# Refining a minibinder against a DUF3562 domain-containing protein

The starting design is a 73-residue helical minibinder that lays its second and third helices across a DUF3562 domain-containing protein.

Target sequence: MTYEEYLDEVTTLMTEKFDLSDADAIKYVMRAQAEDFFTLHDDIPAMRTQERAEQDALTIYGQRNKSRGHTPPSRSRPVRK

Starting binder: SREIYERFLRRLKEEFSDPKYEKYLPIFVDDLEEYFLLVARRYGSPSAVERALDQYIRFAGPVMDRRIARDAQ

The two are predicted to dock like this:
């Protein structure tokens, strides 16, 4: 699949798996792109697979939920229980 | 740098001017300025910012097409 189709697949998976609106899912994926999350995916077509898209949806969602949890300012992250 | 945003906003609206996009296009139009500010802050070069905005527009097409097709079901 193309890079754009891959990002759409991740977006769709986020709406389906996490009950997100289209607007929220699009926002999460585009913010991940702005943070260079998909740079290797753009360079390496073999990374653009359905299995990886499912993994990426989980990773992006987990990262965004943690930010909403008011992470304290710290150099090291506590081990999550 | 604002000129780049305005040029890509115009491209986004022109590329998806077909009425079938009216339900979903506002999601991308409303988000584009915030996305531009993030990539402009993160990337120091105009060409990198333009590439990021080009990818944003190319991303919007498949996302909207899939949702339009699902709605027709």
């Amino acid at each position: 699949m193309t890079y754009e189709e891959y990002l759409d697949e991740v977006t769709t998976l986020m709406t389906e798996k996490f009950d997100l609106s289209d607007a929220d899912a699009i926002k999460y994926v585009m913010r991940a792109q702005a943070e260079d999350f998909f740079t290797l995916h753009d360079d390496i077509p073999a990374m653009r697979t359905q299995e990886r898209a499912e993994q990426d949806a989980l990773t992006i969602y987990g990262q965004r939920n943690k930010s909403r949890g008011h992470t304290p300012p710290s150099r090291s992250r506590p081990v999550r229980k | 740098s604002r000129e780049i945003y305005e040029r890509f906003l115009r491209r986004l609206k022109e590329e998806f001017s077909d009425p079938k996009y009216e339900k979903y296009l506002p999601i991308f139009v409303d988000d584009l300025e915030e996305y531009f500010l993030l990539v402009a802050r993160r990337y120091g070069s105009p060409s990198a910012v333009e590439r990021a905005l080009d990818q944003y527009i190319r991303f919007a097409g498949p996302v909207m097409d899939r949702r339009i097709a699902r709605d027709a079901q």

Every structure and outcome here reflects a computed view of the interface, not a laboratory measurement. Residues belong to the binder unless marked as the target's.

Along helix 2, I27 and F28 rest on target A23 and I26, D31 and E34 pair with target R31, and Y35 covers target M30 and A34. R42 and the loop residue Y43 reach target D36. On helix 3, F59 nestles against target L7, I26 and M30, while R66 and R67 meet acidic residues around target D8.

Each mutant is made from, and compared with, the template: the best design so far.

## Mutant 1: I27H

I27H appears, in the prediction, to impair binding severely. The isoleucine on helix 2 lies against target A23, whereas the histidine mutant cannot be placed reliably. A polar ring plausibly suits that small nonpolar surface poorly.

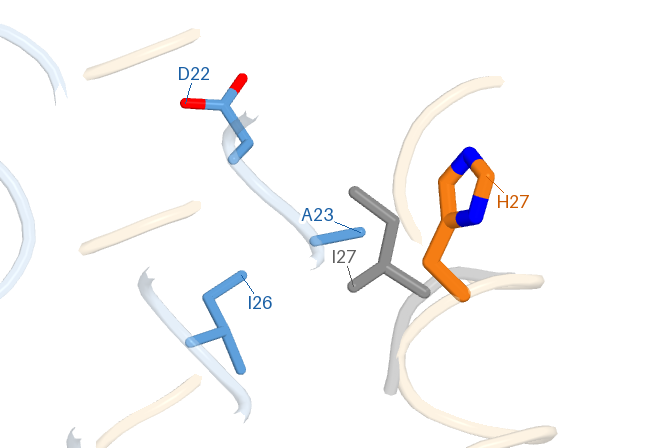
I27H overlaid on the template's pose near target D22, A23 and I26, with the old side chain gray, the new one orange and target residues blue. Dashes in these pictures mark polar contacts in a single prediction; a bond that most other predictions lack is treated as absent in the text.

## Mutant 2: R67N

Set against the template, R67N is predicted to bind far worse. The arginine on helix 3 forms salt bridges with target D8 and D22 and hydrogen-bonds to target T12. No dependable pose emerges with asparagine, which is probably too short, and lacks the charge, to link those acids.

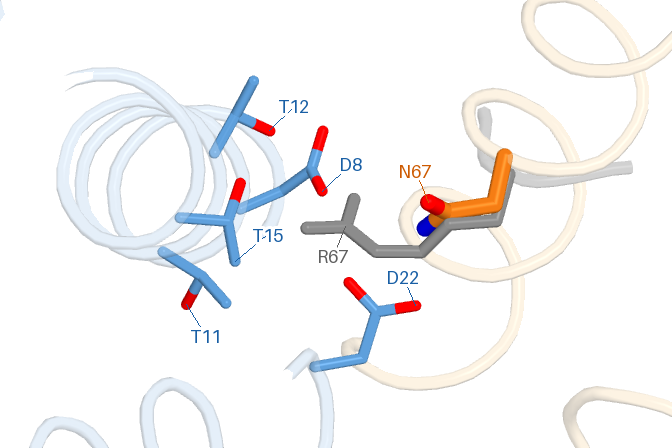
R67N with target D8, T11, T12, T15 and D22.

## Mutant 3: F28Y

The F28Y mutant's computed affinity is lower than the template's. The phenylalanine on helix 2 presses against target I26. Tyrosine adds a hydroxyl that may be costly to bury there, although the mutant's placement is too uncertain to confirm this.

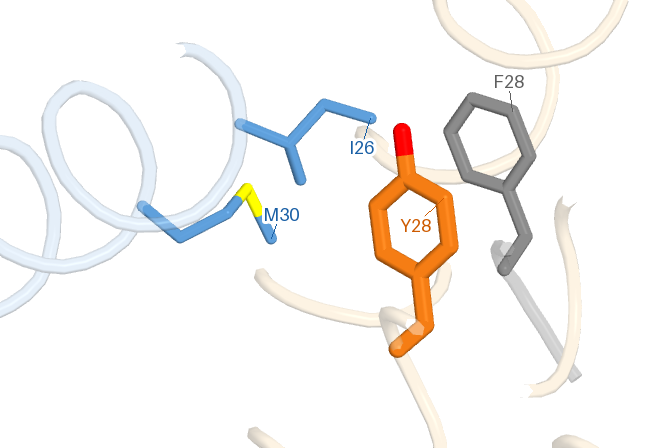
F28Y with target I26 and M30.

## Mutant 4: R7E, D18G, Y43R

Introduce R7E, D18G and Y43R, and you get an improvement in predicted binding. At loop position 43, a hydrogen bond to target D36 becomes a salt bridge, and elsewhere Q55 gains a hydrogen bond to target Q33. Positions 7 and 18 make no lasting target contact before or after. The new charge pair is a likely contributor, though this mutant does not isolate it. All three substitutions enter the template.

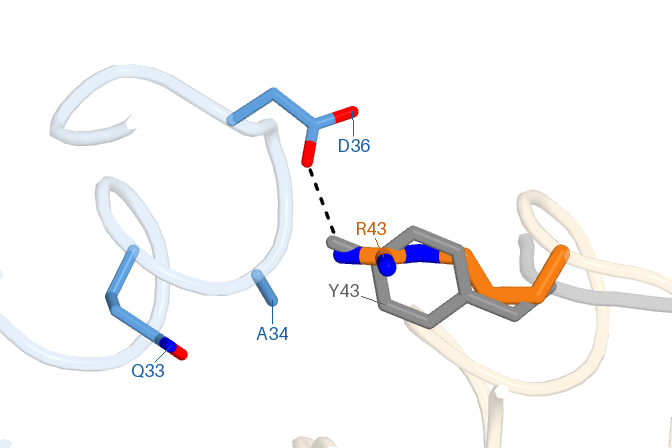
Y43R with target Q33, A34 and D36.

## Mutant 5: I27A

The binder bearing I27A is expected to hold the target less well than the template does. Isoleucine now touches target A23 and I26, but alanine reaches only the former, and Q55 loses its bond to target Q33. Together with I27H, this suggests that position 27 needs both bulk and nonpolar character.

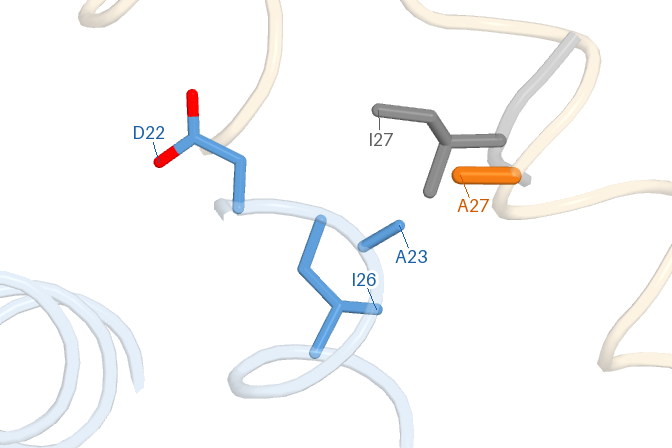
I27A with target D22, A23 and I26.

## Mutant 6: P62V

As a result of P62V, predicted affinity rises sharply. Proline only grazes target E4, while valine settles against target E4 and E5, although some packing on target I26 and D22 is lost elsewhere. Replacing proline also restores a backbone NH, which may steady helix 3. V62 is carried forward.

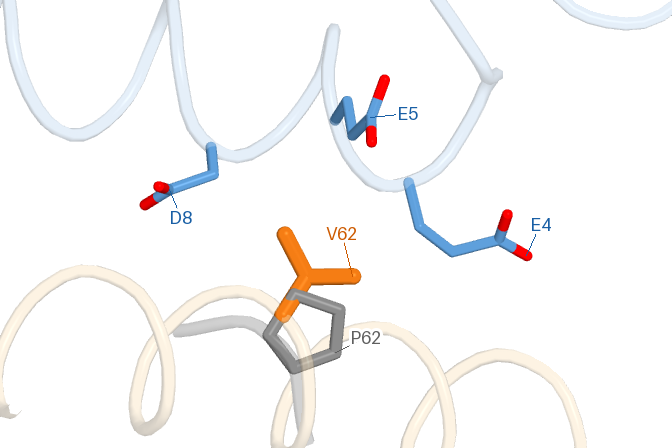
P62V with target E4, E5 and D8.

## Mutant 7: Y35T, V63S, R67M

Together, Y35T, V63S and R67M appear to weaken modelled binding greatly. Threonine gives up the tyrosine's packing on target M30 and its hydrogen bond to target Q33, and only brushes target A34. S63 and M67 both lie against target I26, but the arginine's salt bridges vanish. Lost aromatic coverage and lost charge pairing could each contribute.

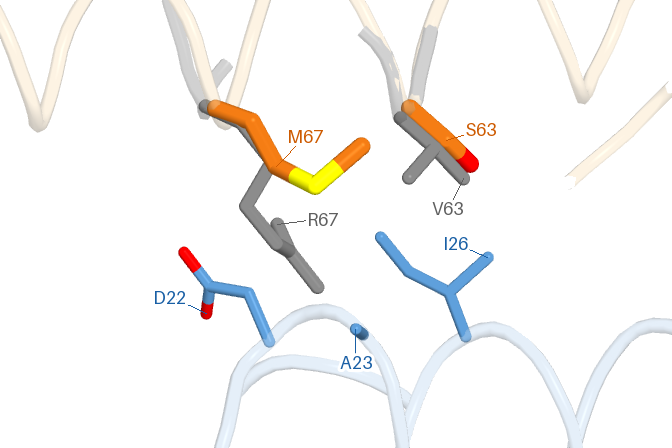
R67M and V63S with target D22, A23 and I26, the template overlaid on the new pose.

## Mutant 8: R2N, V49I, V62I

Compared with the template, the combination of R2N, V49I and V62I is predicted to bind better. I62 keeps the valine's contacts and extends to target D8, while Q55 gains packing on target Y3 and F59 on target E4. The longer side chain may fill the space better, but indirect effects from positions 2 and 49, neither in steady contact, remain possible. The template takes all three substitutions.

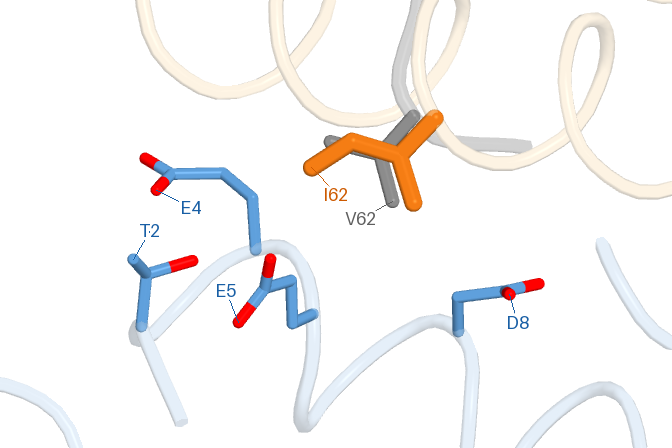
V62I with target T2, E4, E5 and D8.

## Mutant 9: D31N, R42L, R66P

With D31N, R42L and R66P, computed affinity is much lower than the template's. The substitutions remove salt bridges to target R31, D36 and D8, respectively, though L42 still leans on target E35. Neutral side chains presumably cannot replace those attractions, and proline may also distort helix 3.

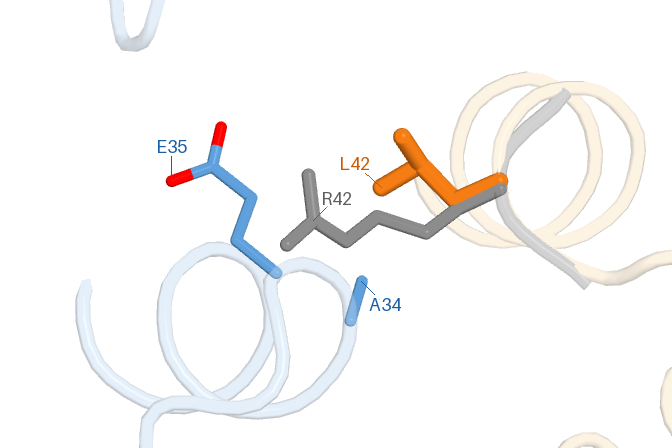
R42L with target A34 and E35, the template overlaid on the new pose.

## Mutant 10: L32F

Introduce L32F and you get essentially no shift in predicted binding. Although position 32 lies on helix 2, neither side chain engages the target consistently, which probably explains the tolerance. The template keeps leucine.

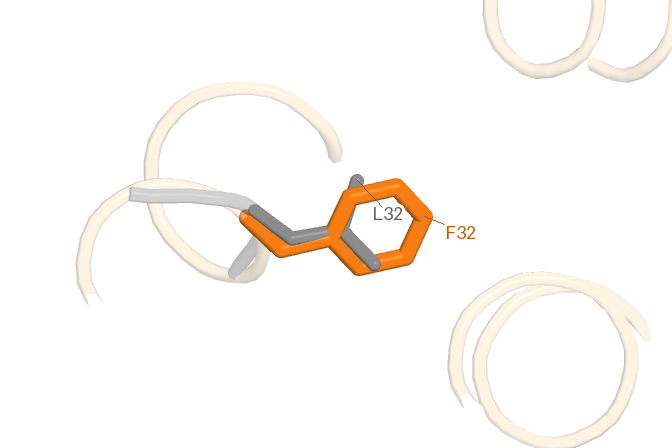
L32F, with no target residue near enough to draw.

## Mutant 11: L38A, R43M, F59S

The binder bearing L38A, R43M and F59S is predicted to grip far more weakly than the template. A38 no longer reaches target R31, and M43 cannot form a salt bridge with target D36. S59 hydrogen-bonds to target Q33 but abandons the ring's packing on target L7, I26 and M30. That polar contact seems poor compensation for the combined losses.

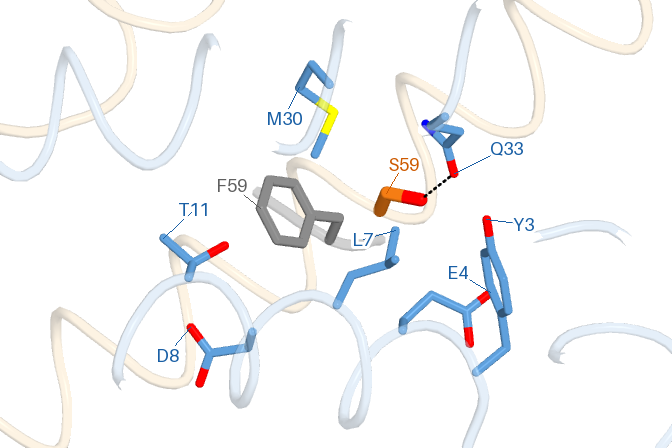
F59S with target Y3, E4, L7, D8, T11, M30 and Q33.

## Mutant 12: R42E, R51Y, F59L

As a result of R42E, R51Y and F59L, much predicted affinity is lost. The template's R42 and R51, the latter on helix 3, pair with target D36 and D42, and neither replacement does. L59 retains target L7 and M30 but loses target E4, D8 and I26. Poorer charge matching and a smaller hydrophobic footprint may both matter.

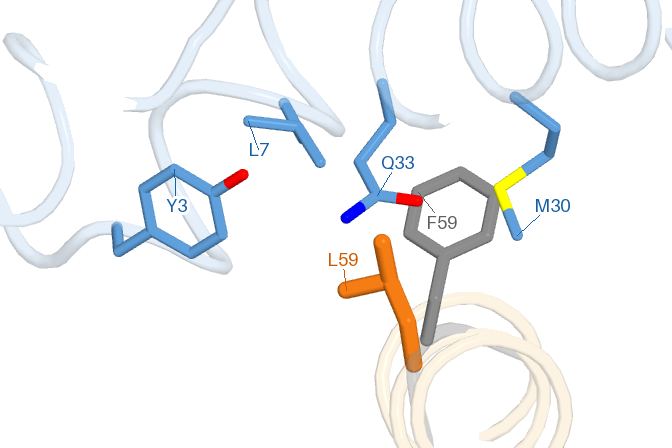
F59L with target Y3, L7, M30 and Q33, the template overlaid on the new pose.

## Mutant 13: R43Y

R43Y appears to impair binding in the prediction. Arginine pairs with target D36 and hydrogen-bonds to the backbone of target Q33 and A34, whereas the restored tyrosine merely skims target D36. This reversion isolates position 43, supporting the inference that arginine contributes to the gain in mutant 4.

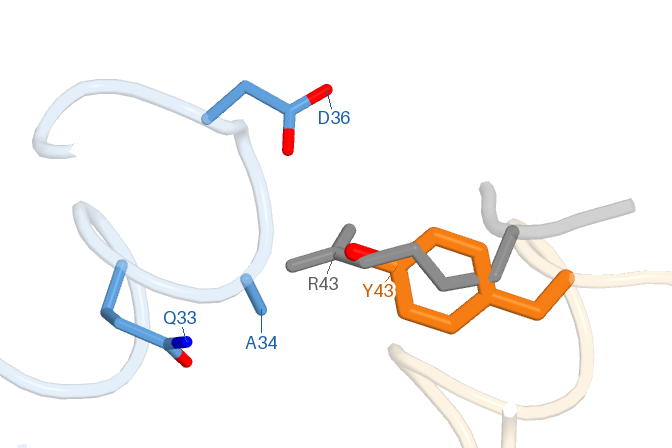
R43Y with target Q33, A34 and D36.

## Mutant 14: D31E, R42E, R58W

Against the template, the mutant with D31E, R42E and R58W comes out far worse in computed binding. E31 preserves the salt bridge to target R31. However, E42 loses hold of target E35 and D36, and W58 on helix 3 forfeits the arginine's salt bridge to target E4. As in mutant 12, the target's acids may repel E42, though that substitution is not tested alone.

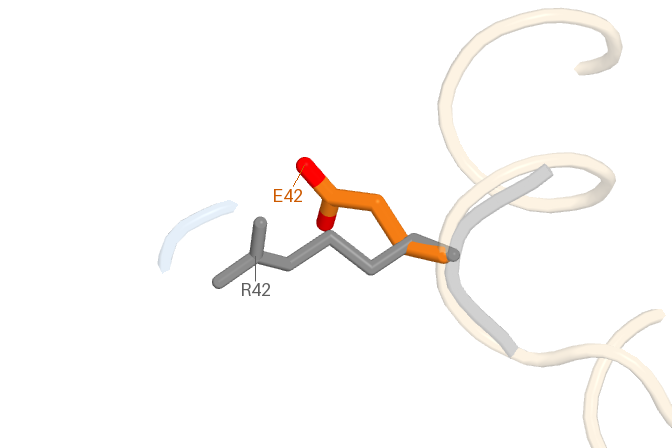
R42E, with the template overlaid on the new pose and no target residue near enough to draw.

## Mutant 15: F28I, E34Q, R67P

With F28I, E34Q and R67P, expected affinity falls far below the template's, and the binder shifts position. I28 loses target I26, Q34 trades a salt bridge with target R31 for a hydrogen bond, and P67 keeps none of the arginine's contacts. The blame cannot be apportioned, though mutant 2 suggests that losing R67 is costly by itself.

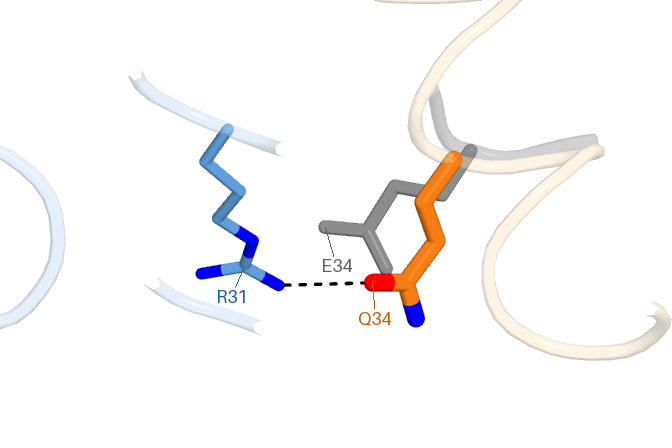
E34Q with target R31, the template overlaid on the new pose.

## Mutant 16: L38H, R42P, Q55M

Introduce L38H, R42P and Q55M, and you get a steep decline in predicted binding. H38 hardly reaches target R31, where leucine sits snugly. P42 drops the contacts with target E35 and D36 and may disturb the end of helix 2. On helix 3, M55 rests against target E4 but cannot reproduce glutamine's hydrogen bonds to target Q33 and D42.

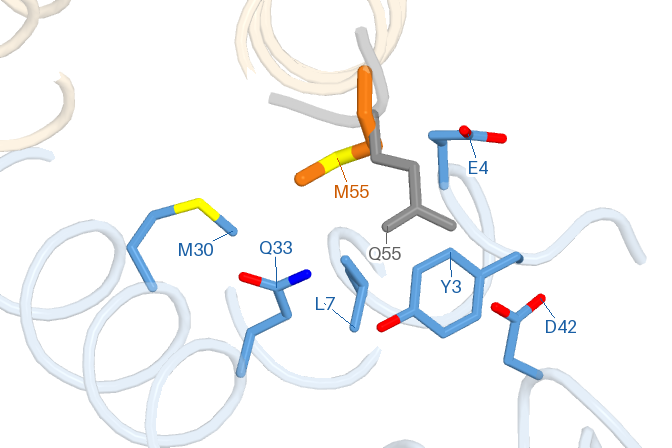
Q55M with target Y3, E4, L7, M30, Q33 and D42.

## Mutant 17: Y35F, R51E, V63L

The binder bearing Y35F, R51E and V63L is modelled as binding much less tightly than the template, in an altered pose. F35 lacks the hydroxyl that bonds to target Q33, and E51 loses the salt bridge to target D42, which may now repel it. L63 keeps target I26 but exchanges target D8 for L7. With the whole binder shifted, individual effects are hard to separate.

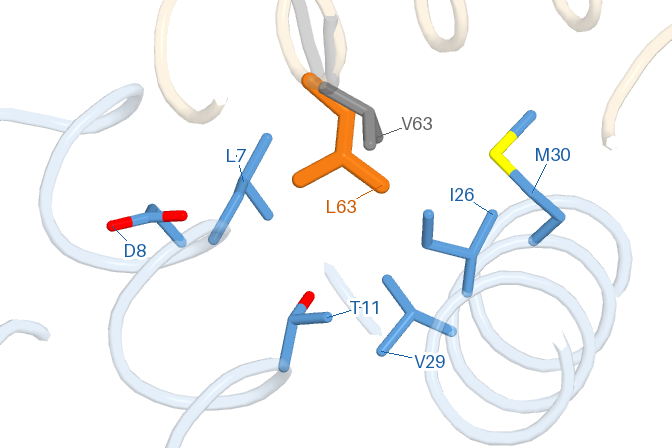
V63L with target L7, D8, T11, I26, V29 and M30, the template overlaid on the new pose.

## The final design

The best design is mutant 8, which differs from the start by R2N, R7E, D18G, Y43R, V49I and P62I. It is predicted to bind far better than the starting design, through a confidently modelled interface.

Final binder: SNEIYEEFLRRLKEEFSGPKYEKYLPIFVDDLEEYFLLVARRRGSPSAIERALDQYIRFAGIVMDRRIARDAQ

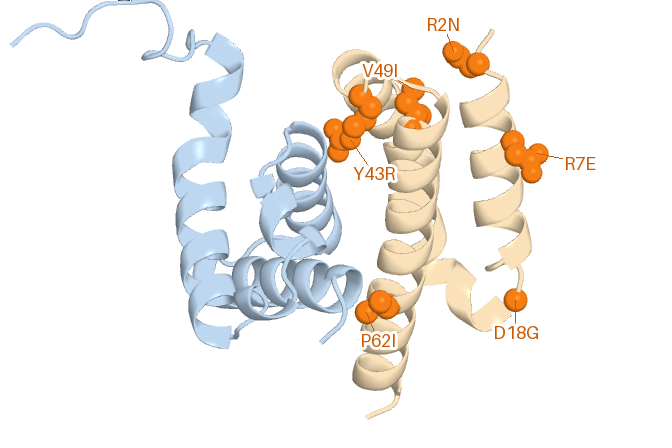
The final complex, with the target pale blue, the binder pale orange and side chains that differ from the start as orange spheres.

## What this target wants

The predictions favor a hydrophobic center bordered by matching charges. In the center, I27, F28, Y35 and F59 cover target L7, A23, I26, M30 and A34. Single substitutions support a bulky nonpolar residue at 27 and phenylalanine over tyrosine at 28, while the case for Y35 and F59 rests on combined changes. At 62, a branched aliphatic side chain against target E4 and E5 is strongly preferred to proline.

Around that center, the predictions favor arginines facing the target's acids, most clearly R43 at target D36 and R67 at target D8 and D22. Combined mutants also suggest keeping R42, R51, R58 and R66, the hydrogen-bonding Q55, and acidic residues at 31 and 34 plus nonpolar L38 opposite target R31.

The changes to avoid, by these predictions, are shrinking the central side chains or making them polar, neutralizing or reversing paired charges, and placing proline in the contacting helices.